Side-chain changes in a nanobody designed against a bS18 acetyltransferase

The target was the [ribosomal protein bS18]-alanine N-acetyltransferase of Saccharospirillum: MKLLPARVDDFNALVILDAEAGPHPWSVMALQQALKESRVWQIEHDGELAGFLVGESVLDESSLLHLAVARAYQGRGLARQALKHWLVQLHRLGQQRCILEVRPSNVPALAVYQGLGFTQIGQRRRYYADGEDAWVMALTL

The starting nanobody, numbered sequentially like the target, was: QVQLVESGGGLVQAGGSLRLSCAASGFTISDGNVYWYRQAPGKEREWVAAIYSRGGKPEYADSVKGRFTISRDNAKNTVYLQMNSLKPEDTAVYYCYVVSDNYYWGQGTQVTVSA

Structure prediction before any mutation:
């Protein structure tokens, strides 16, 4: 598994990957903007595009905004490996904390985050478009 | 049998309009996120428009924003792409792509815009 900066030319493939990865794909326009701003990292497995993550850093705090694994590559631990690799990079760059929002109903994602040491620090009521709350989780780097 | 069928393509002069349909059979289209893609000869597929099952505003590629409108008619199990002010560079095969529990590509419909 490799974690590499995504390029703007990957846009159309990432839209398809995200659409297939789960029930809540990221906004296509948000993904396009994140690519232009170099906030997207692609997950490569055996030379193939297997997923991506979107992250940003402001001062000493970073946020994981989106993480998707291609349907064909799910269930192989790639999300955990990629996120761990990205968190190591953030630590080396001097970031102090990583924050994310997650649906309580997203049990597989919660298992990954909790397994990496994220803990719930709050919630945002009716955060998602369908009215689901978000748990706010954080990890000290 | 599960199918997506695009229709409504054809030949039109620049400045004209077409309405594409993406009709689903064997599944409920309103449960899915629906994307329109297009592909001109010798080019890769490019995203055109999206409409999401759980709400939010439809989204459009910059090249079509203000000219194209995606909409849904749940009673007909169909998604539409209204294409106005057509340009020769809109010439392509248009595909609808629907993702819910499963994912489906249509077979495509040809749109040709003459100068």
């Amino acid at each position: 598994m490799k974690l590499l900066p995504a390029r703007v030319d990957d846009f159309n493939a990432l839209v398809i990957l995200d659409a297939e990865a789960g029930p809540h794909p990221w906004s296509v326009m948000a993904l396009q903007q994140a690519l232009k701003e170099s906030r997207v990292w692609q997950i490569e497995h055996d030379g193939e595009l297997a997923g991506f993550l979107v992250g940003e850093s402001v001062l000493d705090e970073s946020s994981l905004l989106h993480l998707a694994v291609a349907r064909a590559y799910q269930g192989r631990g790639l999300a955990r490996q990629a996120l761990k690799h990205w968190l190591v990079q953030l630590h080396r760059l001097g970031q102090q904390r990583c924050i994310l929002e997650v649906r309580p109903s997203n049990v597989p994602a919660l298992a990954v985050y909790q397994g990496l040491g994220f803990t719930q620090i709050g919630q945002r009521r009716r955060y998602y478009a369908d009215g689901e709350d978000a748990w706010v989780m954080a990890l000290t780097l | 049998q599960v199918q997506l069928v695009e229709s409504g393509g054809g030949l039109v002069q620049a400045g004209g309009s077409l309405r594409l349909s993406c009709a689903a059979s064997g599944f409920t289209i309103s449960d899915g996120n629906v994307y329109w893609y297009r592909q001109a000869p010798g080019k890769e597929r490019e995203w055109v428009a999206a409409i999401y099952s759980r709400g939010g505003k439809p989204e459009y590629a910059d090249s079509v924003k203000g000219r194209f409108t995606i909409s849904r008619d749940n009673a007909k199990n169909t998604v539409y792409l209204q294409m106005n002010s057509l340009k020769p560079e809109d010439t392509a095969v248009y595909y609808c792509y629907v993702v819910s529990d499963n994912y489906y590509w249509g077979q495509g419909t040809q749109v040709t815009v003459s100068a």

All structures, and all gains, losses and ties in binding, were computed rather than measured.

Design 1 changed tyrosine 52 to tryptophan in CDR2 and valine 99 to phenylalanine in CDR3. Tyr52 had hydrogen-bonded to the target's Val28 backbone, and Val99 had rested on its Ala19. Carrying both changes, the binder was predicted to bind far worse than the starting baseline. No reliable pose emerged; either larger ring may have crowded the interface.

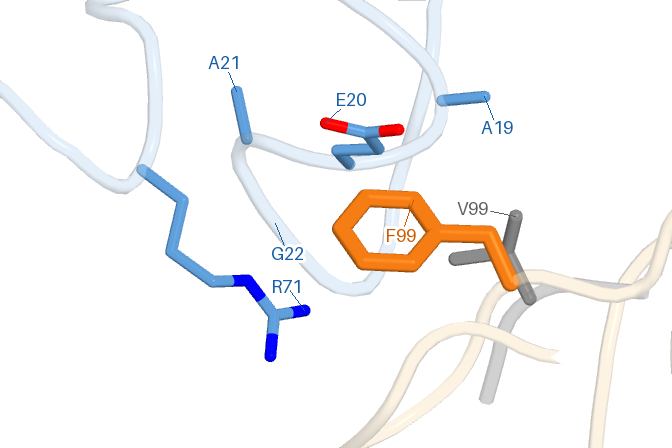
Valine 99 to phenylalanine, overlaid on the baseline pose near target Ala19 and Glu20, with the old side chain gray, the new orange and target residues blue. Only one of the repeated predictions is pictured each time, with dashes for its possible hydrogen bonds; the text follows the consensus of the predictions, so the two can differ.

Design 2 changed tyrosine 35 to glutamate in CDR1 and tyrosine 52 to leucine, which lacks the hydroxyl. Tyr35 had covered the target's Val15, Ala19 and Val28. The predicted effect was strongly unfavorable. The pose was uncertain, and a charge probably suited that nonpolar patch poorly.

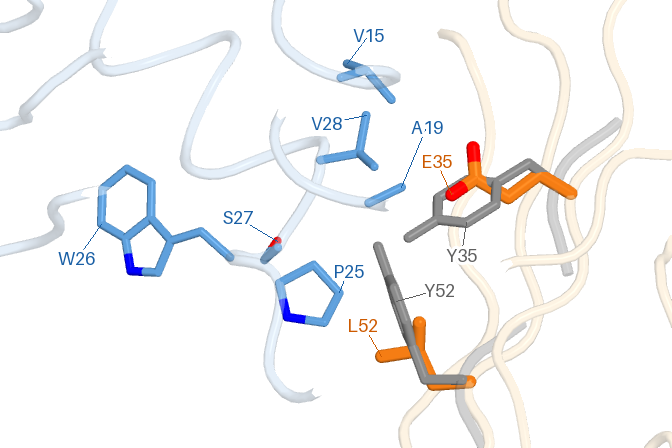
Tyrosine 35 to glutamate and tyrosine 52 to leucine, overlaid on the baseline pose near target Val15, Ala19 and Val28.

Design 3 changed arginine 54 to glycine in CDR2 and tyrosine 103 to histidine in CDR3. Arg54 had grazed the target's Ala129 and Asp130, while Tyr103 lay against its Glu20 and Arg71. This form was expected to grip about as tightly as the baseline. Gly54 stayed peripheral and His103 kept only the Glu20 contact, suggesting that neither original side chain was essential.

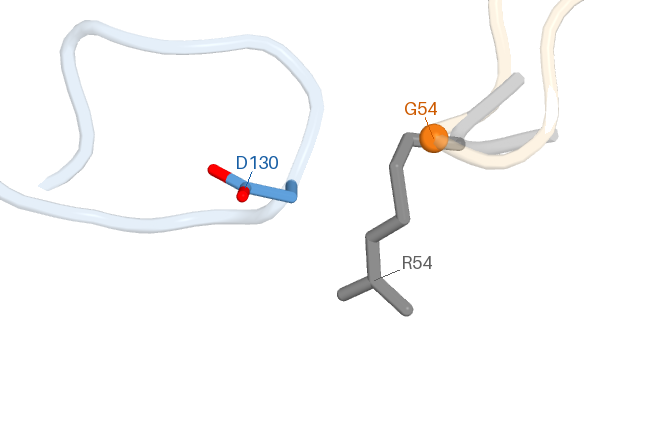
Arginine 54 to glycine beside target Asp130.

Design 4 changed tyrosine 35 to methionine on the nonpolar patch, and aspartate 101 to glutamate in CDR3. The Asp101 backbone had hydrogen-bonded to target Arg71. With these changes, modelled binding was much weaker. The binder could not be placed reliably; flexible methionine may have been a poor substitute for a flat ring.

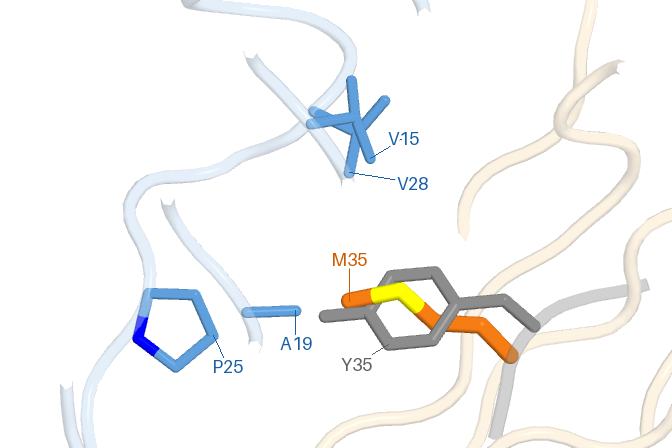
Tyrosine 35 to methionine near target Val15, Ala19 and Val28.

Design 5 changed tyrosine 52 to tryptophan and tyrosine 103 to arginine, at the contacts with target Val28 and with Glu20 and Arg71, respectively. The computed effect was highly unfavorable. No dependable pose resulted, and suspicion fell on Trp52, which design 1 also carried.

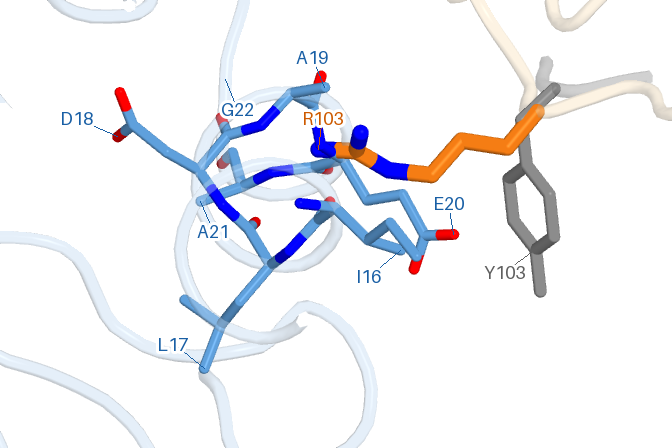
Tyrosine 103 to arginine, overlaid on the baseline pose near target Ala19 and Glu20.

Design 6 changed tyrosine 35 to glutamine and arginine 54 to leucine, the former on the target's nonpolar patch and the latter at the fringe near its Asp130. This form was predicted to grip far less tightly. Its placement was unresolved, as with every Tyr35 replacement, suggesting a need for the ring, although none was tested alone.

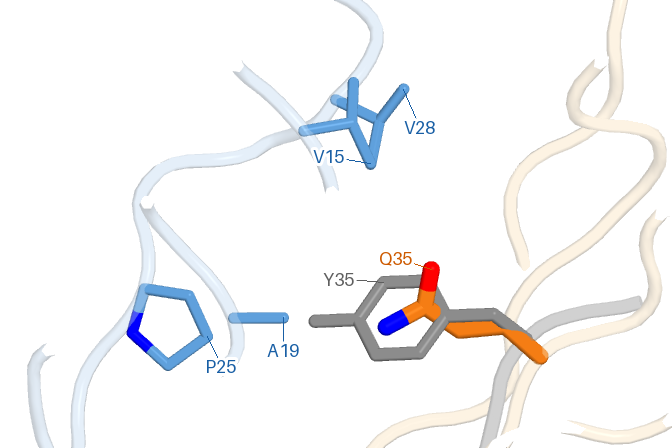
Tyrosine 35 to glutamine, overlaid on the baseline pose near target Val15, Ala19 and Val28.

Design 7 changed asparagine 33 to aspartate in CDR1 and tyrosine 103 to methionine. Asn33 had brushed the target's Pro23 and Pro25, and Tyr103 had met its Glu20 and Arg71. Carrying these, the binder was expected to bind much worse. Without a trustworthy pose, the contacts offered no explanation.

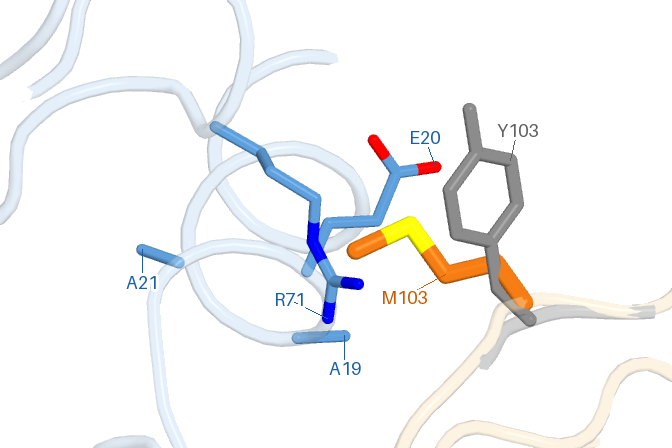
Tyrosine 103 to methionine, overlaid on the baseline pose near target Glu20 and Arg71.

Design 8 changed tyrosine 52 to asparagine and tyrosine 103 to arginine, altering the same target contacts as design 5. The predicted effect was strongly unfavorable. The pose was again uncertain. Asparagine may have been too short to reach the target's Val28 backbone, though Arg103 could also have contributed.

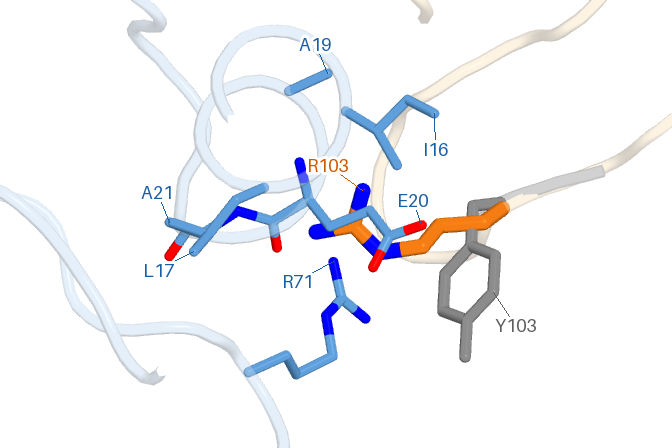
Tyrosine 103 to arginine, overlaid on the baseline pose near target Ile16, Glu20 and Arg71.

Design 9 changed serine 53 to alanine in CDR2 and tyrosine 103 to proline. Ser53 had made no stable contact, whereas Tyr103 had touched target Glu20 and Arg71. This form was predicted to grip far more tightly and became the baseline. Pro103 retained the Glu20 contact, which the binder's Val99 now shared. Proline may have stiffened CDR3 in a useful shape, but Ala53, still without target contacts, could also have helped.

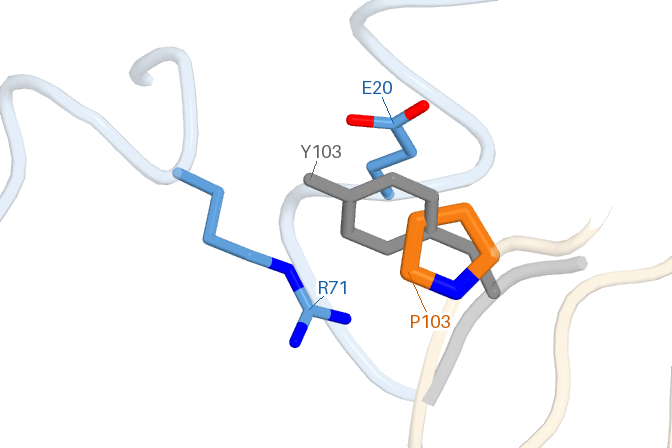
Tyrosine 103 to proline beside target Glu20 and Arg71.

Design 10 changed glycine 56 to lysine and lysine 57 to proline, at CDR2 positions without lasting target contacts. With both, the binder was predicted to bind far worse than the baseline. Lys56 hydrogen-bonded to the target's Pro25 backbone and lay against its Ser27, but the binder's Glu59 lost its bond to the target's Met29 backbone, and its Tyr97 left target Glu20. Pro57 may have distorted the loop.

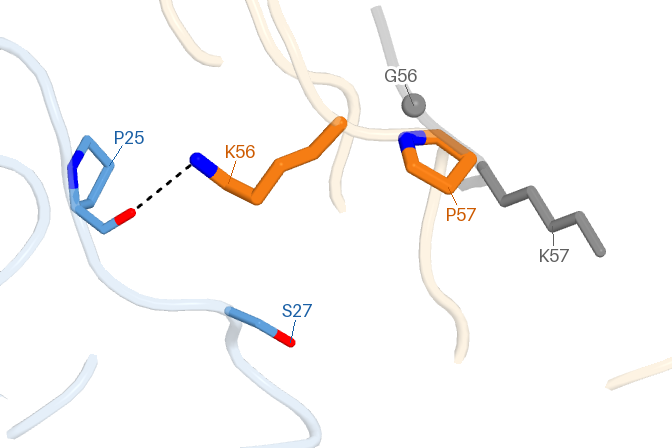
Glycine 56 to lysine and lysine 57 to proline near target Pro25 and Ser27.

Design 11 changed serine 100 to alanine and aspartate 101 to arginine in CDR3. Of these, only Asp101 had engaged the target, at Arg71. The computed effect was roughly neutral, and the baseline stood. The binder's Tyr37 lost a hydrogen bond to the target's Asn12 backbone, but Arg101 kept the Arg71 bond, probably because a main-chain contact can survive a charge reversal.

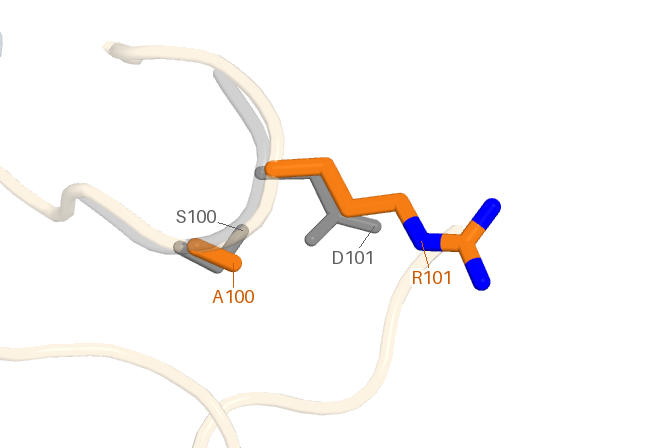
Serine 100 to alanine and aspartate 101 to arginine, with no target residue close enough to draw.

Design 12 changed arginine 54 to aspartate and aspartate 101 to arginine. Arg54 had no steady partner in this baseline, and Asp101 bonded to target Arg71. This form was expected to grip more tightly and became the baseline. Asp54 formed a salt bridge with target Arg103 and lay against Asp130, while the binder's Asn33 engaged the target's Pro23 backbone and Pro25. Since Arg101 merely kept the existing bond, the salt bridge was the likelier source of the gain.

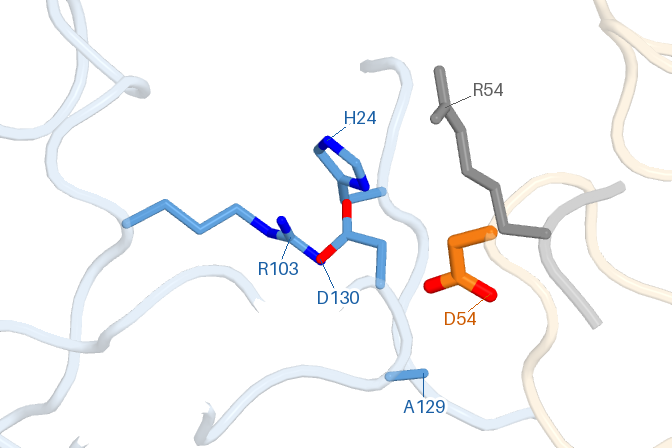
Arginine 54 to aspartate among target His24, Arg103, Ala129 and Asp130.

Design 13 changed glycine 55 to tyrosine in CDR2, where the glycine had skimmed target Ala129. Carrying it, the binder was predicted to bind worse. Tyr55 found no stable partner and Asp54 lost its salt bridge, suggesting that the loop needed glycine's flexibility or small size.

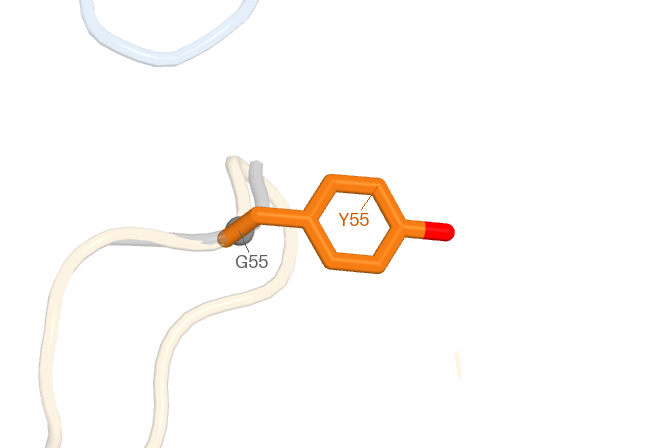
Glycine 55 to tyrosine, with no target residue close enough to draw.

Design 14 changed aspartate 54 to leucine and glycine 56 to aspartate. Asp54 had paired with target Arg103, and Gly56 had grazed target Ala129. The modelled effect was highly unfavorable. The binder adopted a different pose, with Leu54 on the target's Ile99 and Ile121, and Asp56 paired with its Arg97 but near its like-charged Glu61. Losing the original salt bridge may have encouraged the move.

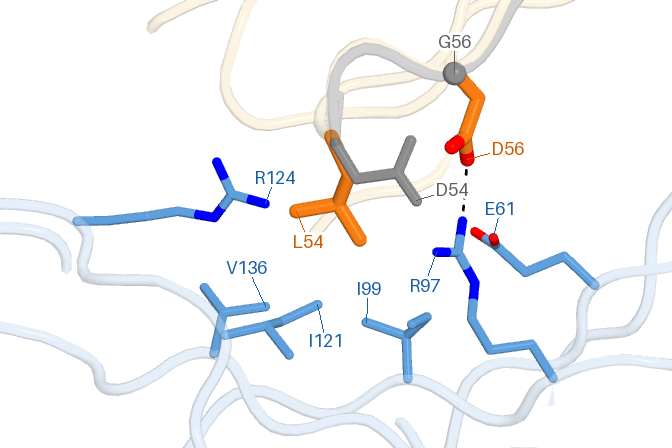
Aspartate 54 to leucine and glycine 56 to aspartate, with the old binder overlaid on the new pose near target Glu61, Arg97, Ile99 and Ile121.

Design 15 changed aspartate 54 to asparagine, removing the charge facing target Arg103, and tyrosine 97 to tryptophan in CDR3. Tyr97 had contacted target Ile16 and hydrogen-bonded to Glu20. This form was predicted to grip less tightly. Asn54 made no salt bridge, and Trp97 reached target Ala19 but lacked the Glu20 hydrogen bond. The binder's framework also lost contacts with target Asn12 and Ile16, so either change could have been responsible.

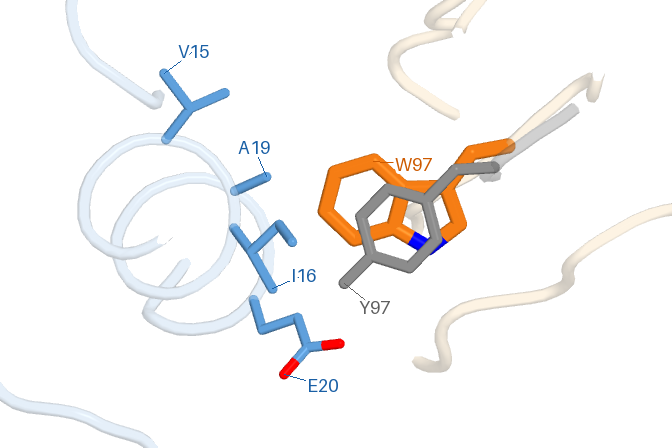
Tyrosine 97 to tryptophan near target Ile16, Ala19 and Glu20.

Design 16 changed serine 100 to asparagine and proline 103 to isoleucine. Ser100 had no regular target contact, while Pro103 rested on target Glu20. With both, computed binding was much weaker. No credible pose was found, possibly because CDR3 had lost proline's restraint.

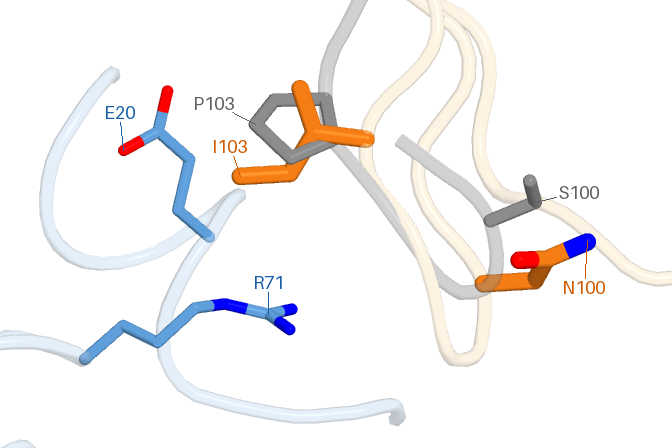
Serine 100 to asparagine and proline 103 to isoleucine near target Glu20 and Arg71.

Design 17 changed glycine 56 to lysine, at a position that had only brushed target Ala129. The predicted effect was favorable, and the change was kept. Lys56 hydrogen-bonded to the target's Pro25 backbone, and Asp54 gained a bond to target His24, probably securing CDR2 against that loop. The loss in design 10 thus likely reflected Pro57 or the earlier baseline.

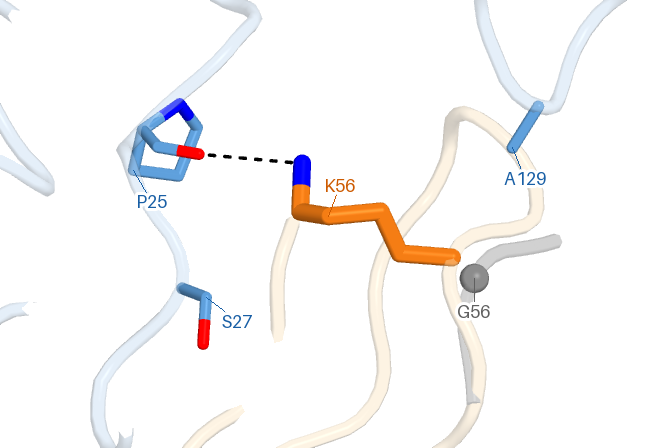
Glycine 56 to lysine near target Pro25, Ser27 and Ala129.

Design 17 was the best overall, with a confidently modelled interface and far better predicted binding than the start. It carried Ala53, Asp54, Lys56, Arg101 and Pro103: QVQLVESGGGLVQAGGSLRLSCAASGFTISDGNVYWYRQAPGKEREWVAAIYADGKKPEYADSVKGRFTISRDNAKNTVYLQMNSLKPEDTAVYYCYVVSRNPYWGQGTQVTVSA

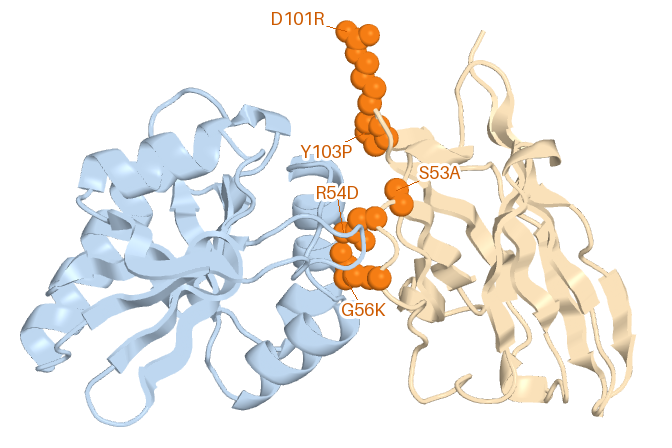
The final complex, with the target pale blue, the binder pale orange and the changed side chains as orange spheres.

Overall, the predictions favored aromatic and nonpolar cover for the target's helical face: Tyr35 on Val15, Ala19 and Val28, Val99 on Ala19, and the framework's Tyr37, Trp47 and Trp105 around Phe11, Ile16 and Met29. They favored hydrogen bonds from Tyr52 to the target's Val28 backbone, Glu59 to its Ser27 and Tyr97 to its Glu20, although Glu59 and the framework were never varied. At the target's loops, they favored an acid at binder position 54 facing Arg103, glycine at 55 and lysine at 56 reaching the Pro25 backbone. Binder position 101 tolerated either charge, and proline appeared preferable at 103. The changes to avoid, mostly inferred from paired substitutions, were replacing Tyr35 or Tyr52, neutralizing Asp54, enlarging residue 55, 97 or 99, and placing proline at 57.